# A nanobody against a Listeria DUF4176 protein

The target is a DUF4176 domain-containing protein from Listeria grayi, possibly a single domain of it. The site combines strands, neighbouring loops rich in charged residues, and a bit of helix.

Target sequence: MLTKDALPIGSIVYLKKSLKKIMITGRLIIDSEKEEQVVFDYSGCEYPKGVVDETILAFNQEDITDVRYRGYSDDDEEELIKRMMEWQEEELGLKQQEEASELEL

Starting nanobody: EVQLVESGGGTVQPGGSLRLSCEVSGTTDNIKSVGWDRQAPGKQRELVATIYSKGRLTYADSVKGRFAISRDKDKNTVYLEMNNLKPEDTAVYYCDVRQPLSGTGIMMFSWGQGTQVTVSS

Folding the sequences together gives this model.
Amino acid sequence: MLTKDALPIGSIVYLKKSLKKIMITGRLIIDSEKEEQVVFDYSGCEYPKGVVDETILAFNQEDITDVRYRGYSDDDEEELIKRMMEWQEEELGLKQQEEASELEL
Amino acid sequence: EVQLVESGGGTVQPGGSLRLSCEVSGTTDNIKSVGWDRQAPGKQRELVATIYSKGRLTYADSVKGRFAISRDKDKNTVYLEMNNLKPEDTAVYYCDVRQPLSGTGIMMFSWGQGTQVTVSS
Repeated sequence: MLTKDALPIGSIVYLKKSLKKIMITGRLIIDSEKEEQVVFDYSGCEYPKGVVDETILAFNQEDITDVRYRGYSDDDEEELIKRMMEWQEEELGLKQQEEASELEL
Repeated sequence: EVQLVESGGGTVQPGGSLRLSCEVSGTTDNIKSVGWDRQAPGKQRELVATIYSKGRLTYADSVKGRFAISRDKDKNTVYLEMNNLKPEDTAVYYCDVRQPLSGTGIMMFSWGQGTQVTVSS
């Protein structure tokens, strides 16, 4: 889950099982399938190549092994992170309500 | 890494049919799914259909009953049969692949350059 220390877009990281630098391109990535919603903390592409080869990685905080550069951050970034964290808290509450309803059946 | 080549797009009249093909090459082990997305001008990209490595199929509600996804294991190719096409199906159609990286929570998403489908009266 994202925290107040979430990496800004443009941050450069290394991931598990890779020696390539990855640039953060997005946060709070939702991959919806049939009856399952999968949420990733980050998306990224190969640095410095970018999204030119039509490949994106989705990953979480625990997949990051090193942070080489933290991207630009200002008040707009801080506000966006706050809203994303609020969304995560709301989503967790909805999951708990759904699980309670399923148990009644 | 995988390379994805889409083909089979074109222009058809409403009610017509097309079959899209996606040839998958490169490092193809550990593929979770192959599917189709589409993006119409001015709209968000949307999932259309997916075939999972274990055989499960999924479809967007807007195409259920009209589109069928399938795989030819011998040719390493995935098809999208599109029937009863409507003007709202006009879009660029992209083949996509999901590959998990073993021993991690990382997912790799790859897609091709796309093929144009135009349905016009």

Numbering runs sequentially along each chain, without an antibody scheme. All structures and binding effects here are computed, so however plausible they seem, none has been measured. Each variant is built from and compared with the running best, initially the starting nanobody. Replacements are always in the binder.

## CDR2 and CDR3

What happens with R56G and M107P? The variant is predicted to bind much more weakly, with no reliable pose. Binder R56 had a salt bridge to target E33, while M107 packed against target F40 and made a backbone hydrogen bond with A58. Proline lacks an amide hydrogen and may disrupt that pairing, though either replacement could be responsible.

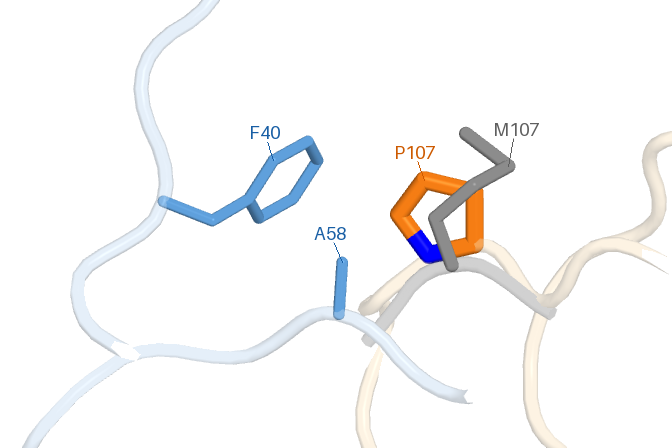
M107P laid onto the earlier pose near target F40 and A58, with the old side chain gray, the new one orange and target residues blue. These views use one predicted model apiece and draw its polar contacts as dashes; the text follows the consensus of the predictions, so the two can differ.

How about Y52K with G105A? Predicted binding is about unchanged, and the running best stays. The lysine packs against target E33, which tyrosine only grazed, but binder K32 loses its salt bridge there. Alanine gives up the backbone hydrogen bond to target D63, and binder S110 loses its bond to target T55.

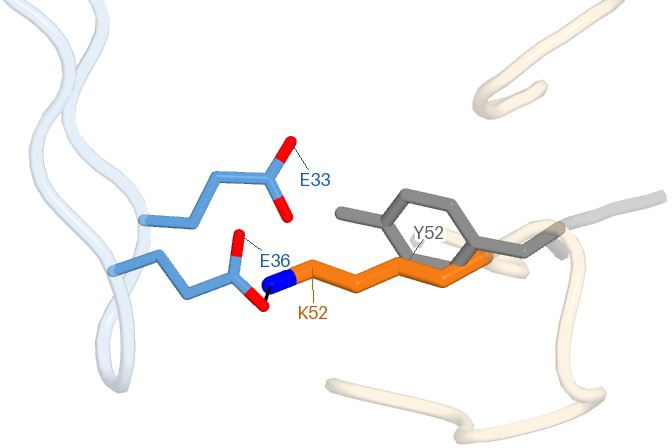
Y52K with target E33 and E36.

Do T58I and G103L change anything? This pair is predicted to bind more weakly. Isoleucine extends the packing from target K34 to E33, while leucine, like glycine, hardly reaches target K17. New contacts appear elsewhere, but binder G105 loses its hydrogen bond to target D63, a possible cost.

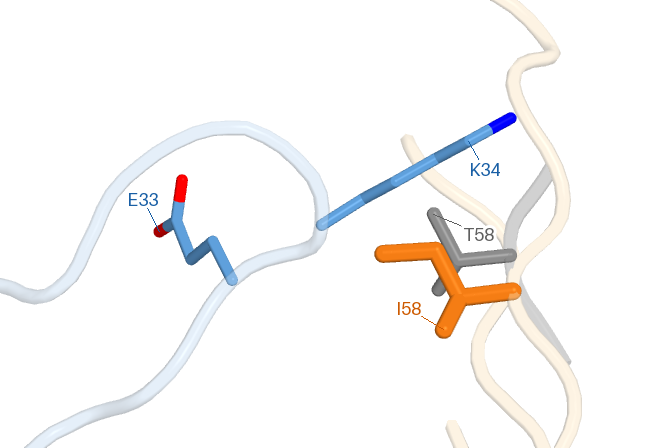
T58I with target E33 and K34.

## CDR3 along the target's strands

What follows from I106Q and F109T? The model predicts much weaker binding and finds no dependable pose. Binder I106 lay against target L15, L57 and D63. Binder F109 covered target D31 and A58, with its backbone bonded to I56. Polar replacements probably serve this largely hydrophobic packing poorly.

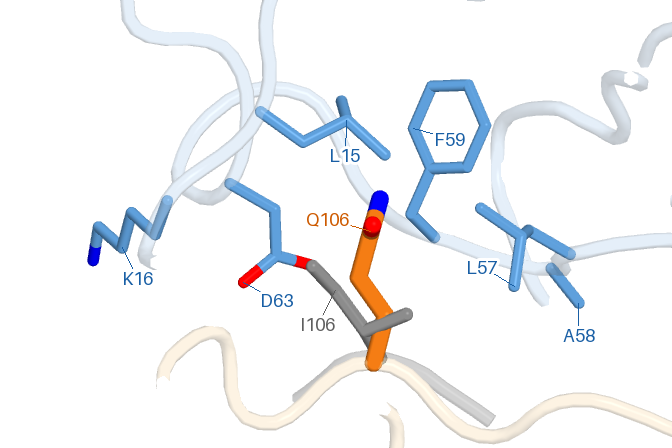
I106Q laid onto the earlier pose near target L15, L57 and D63.

And I106T with F109E? This variant is also predicted to bind far more weakly, without a settled pose. Threonine offers target L15 and L57 less nonpolar surface, and glutamate may be repelled by target D31.

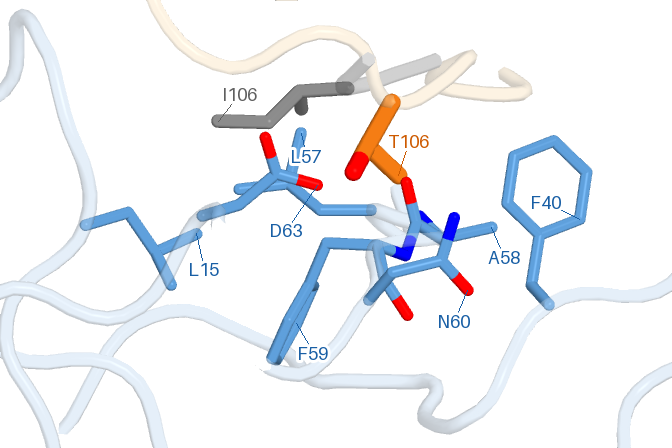
I106T laid onto the earlier pose near target L15, L57 and F59.

What do G103A and F109W do? Predicted binding weakens greatly, and no pose is trustworthy. Tryptophan might be too bulky for phenylalanine's place over target D31 and A58. Alternatively, binder G103, which scarcely contacts the target, may supply flexibility that the loop needs.

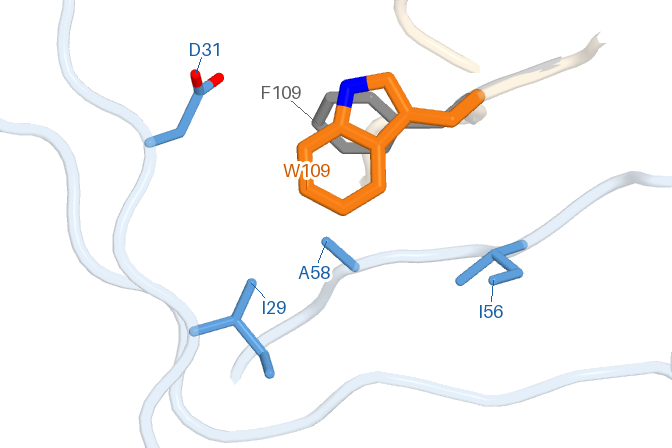
F109W with target I29, D31, I56 and A58.

Where do Y52F and T104Y lead? The variant is predicted to bind more weakly, and its pose is uncertain. Position 52 loses a hydroxyl near target E33, and a large ring replaces the threonine that rested on target K17. The contacts cannot tell us which matters.

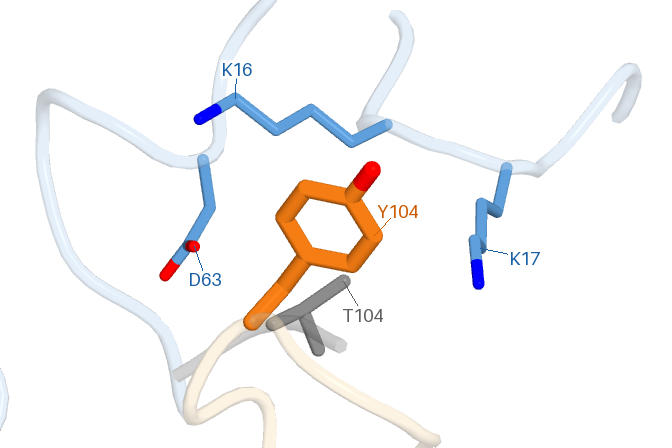
T104Y with target K16, K17 and D63.

## The acidic loop and the strand pairing

What comes of K32L and R56K? The pair is predicted to bind more tightly and becomes the running best. Both old side chains formed salt bridges with target E33. Now leucine has no steady target contact and lysine pairs with target E35, while binder I106 loses its packing on target L57. Moving the positive charge along this acidic loop may help, but the contacts do not clearly explain the gain.

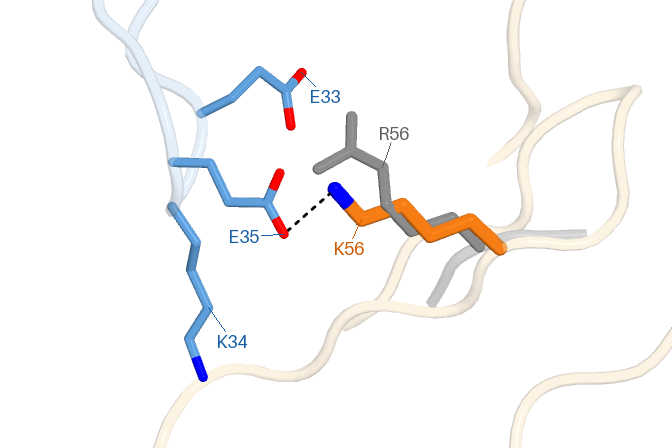
R56K with target E33, K34 and E35.

How do M107L and M108G fare? Much weaker binding is predicted, with no convincing pose. Binder M107 packed against target F40, and M108 against target T55 and L57. Leucine branches where methionine does not, and glycine removes a side chain altogether, so the strand pairing plausibly loses support.

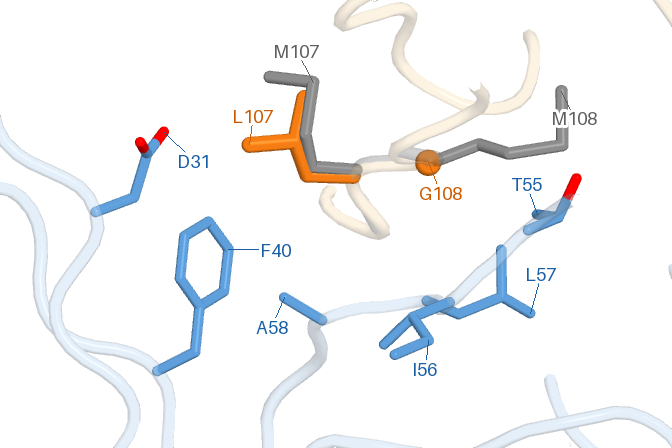
M107L and M108G with target F40, T55, L57 and A58.

What about M108S with F109V? The variant is predicted to bind much more weakly. Serine only brushes target T55, I56 and L57. Valine keeps the backbone bond to target I56 but loses the packing on D31 and A58. Despite gains elsewhere, this suggests that backbone pairing needs substantial side chains alongside it.

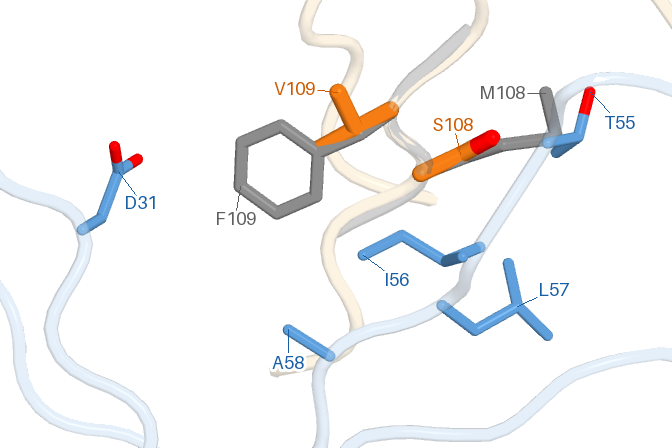
F109V and M108S with target D31, T55, I56, L57 and A58.

## The core and its polar rim

What is the effect of Y52W and G105T? Together they are predicted to bind more tightly, and both carry forward. Tryptophan packs against target E33, where tyrosine in the running best made a hydrogen bond. Threonine keeps the backbone bond to target D63 and adds hydrogen bonds to N60 and D63, which the earlier alanine could not offer. Binder E1 also gains a salt bridge with target K20, and binder W111 packs on target T55, so credit cannot be assigned to one change.

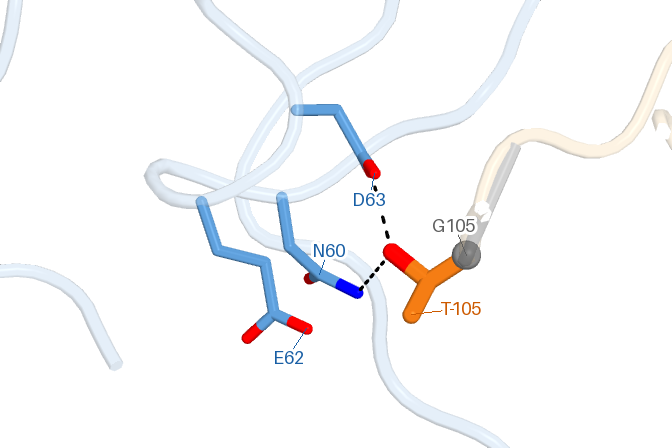
G105T with target N60, E62 and D63.

What happens with R98Y and I106S? Predicted binding is far weaker, and no stable pose emerges. Tyrosine cannot reproduce arginine's salt bridge with target D31, and serine is probably too small and polar to replace isoleucine against target L15.

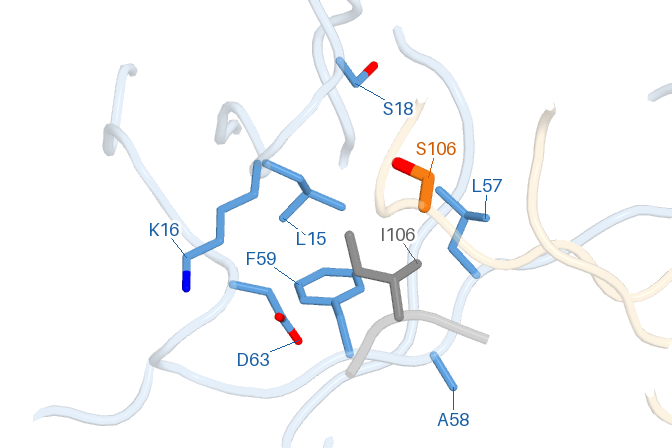
I106S laid onto the earlier pose near target L15, F59 and D63.

How does T58I do alongside L101M? The variant is predicted to bind about as tightly, and neither replacement is kept. Isoleucine trades a hydrogen bond to target E33 for packing on E33 and K34. Methionine packs against target K17, which leucine only skimmed, and binder E1 loses its salt bridge. These changes may simply cancel.

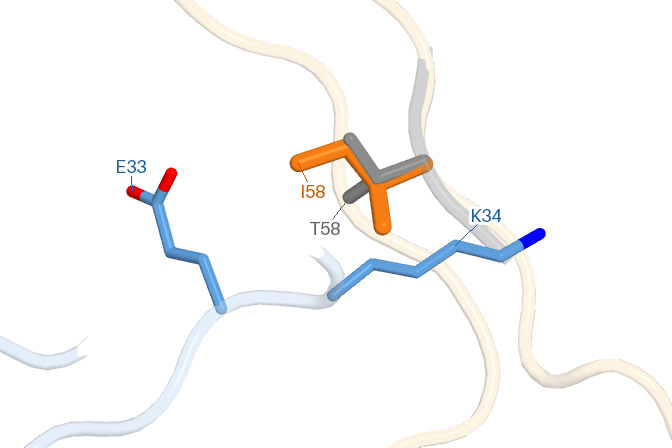
T58I with target E33 and K34.

And T105R with I106W? The prediction is much weaker binding, with no credible pose. Arginine might seem to suit target D63, but it replaces a compact threonine already bonded to D63 and N60. Tryptophan may also crowd target L15.

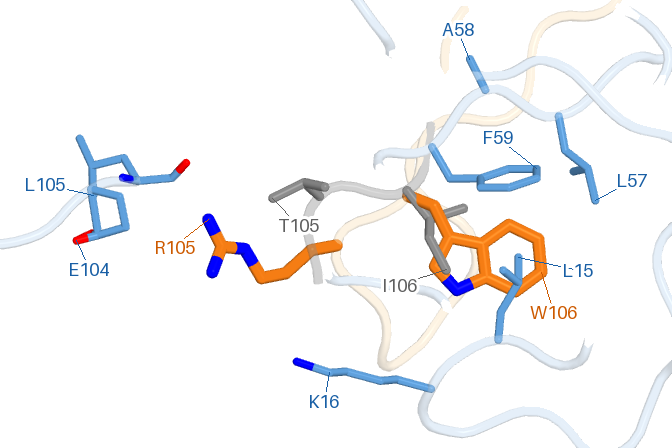
I106W and T105R with target L15, K16, L57 and F59.

What do I106L and F109K bring? This variant is predicted to bind far more weakly and has no well-defined pose. Leucine reshapes the side chain facing target L15. Lysine could complement target D31 in charge, but lacks the ring that covered D31 and A58, which may be the greater loss.

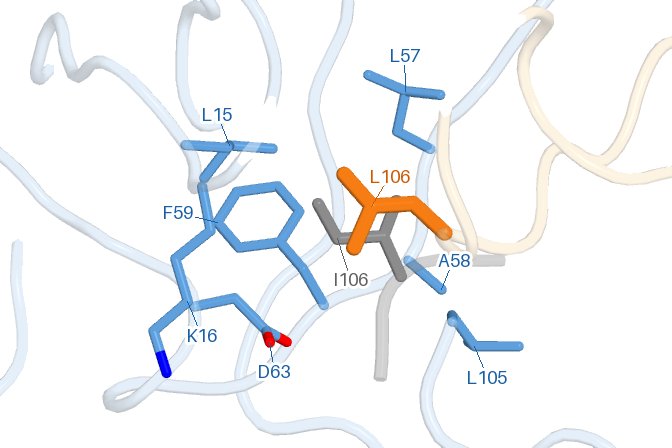
I106L with target L15, L57, F59 and D63.

What results from F109Y and S110R? The pair is predicted to bind more tightly and becomes the running best. Tyrosine preserves phenylalanine's packing and backbone bond while adding a hydrogen bond to target D31. Arginine, like serine, bonds to target T55. Binder E1's salt bridge and W111's packing on target T55 disappear. The added hydroxyl is an attractive explanation, though arginine near the acidic target D53 and E54 may contribute.

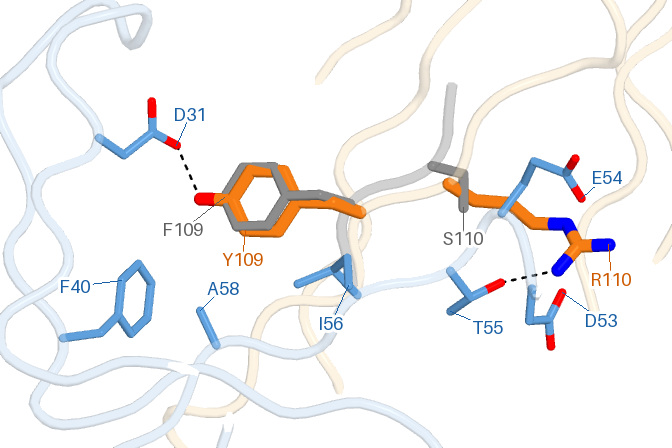
F109Y and S110R with target D31, T55, I56 and A58.

## The interface as a whole

The best design carries K32L, Y52W, R56K, G105T, F109Y and S110R. It is predicted to bind much more tightly than the starting nanobody, with a confidently modelled interface.

Final nanobody: EVQLVESGGGTVQPGGSLRLSCEVSGTTDNILSVGWDRQAPGKQRELVATIWSKGKLTYADSVKGRFAISRDKDKNTVYLEMNNLKPEDTAVYYCDVRQPLSGTTIMMYRWGQGTQVTVSS

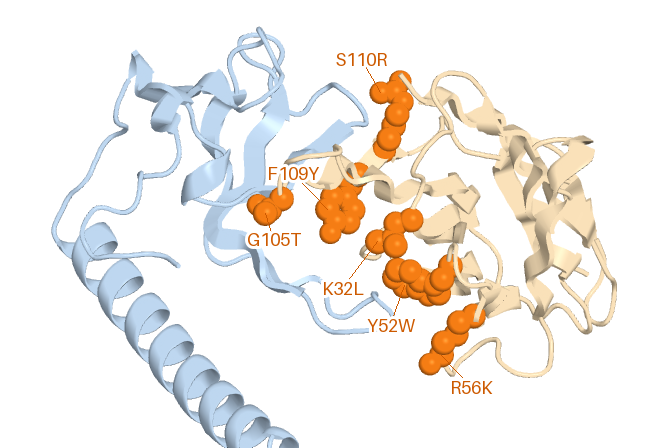
The final complex, with the target pale blue, the binder pale orange and side chains that differ from the start as orange spheres.

So what does this target want? The predictions favor a binder strand whose positions 107, 109 and 111 pair through the backbone with target A58, I56 and E54. Hydrophobic side chains support it: binder I106 against target L15 and F59, M107 against F40, and M108 against T55 and L57. Binder position 109 favors a six-membered aromatic ring, with tyrosine also bonding to target D31.

Around that core, the predictions favor binder R98 bridging to target D31 and E33, and a small hydrogen-bonding side chain at binder 105 for target N60 and D63. Binder W52 and K56 pack along the target's E33 to E35 loop, and R110 bonds to target T55.

They argue against shrinking or charging the core side chains, introducing proline into the paired strand, or putting tryptophan at binder 106 or 109. Since every replacement comes with a partner, these preferences for individual positions remain inferences.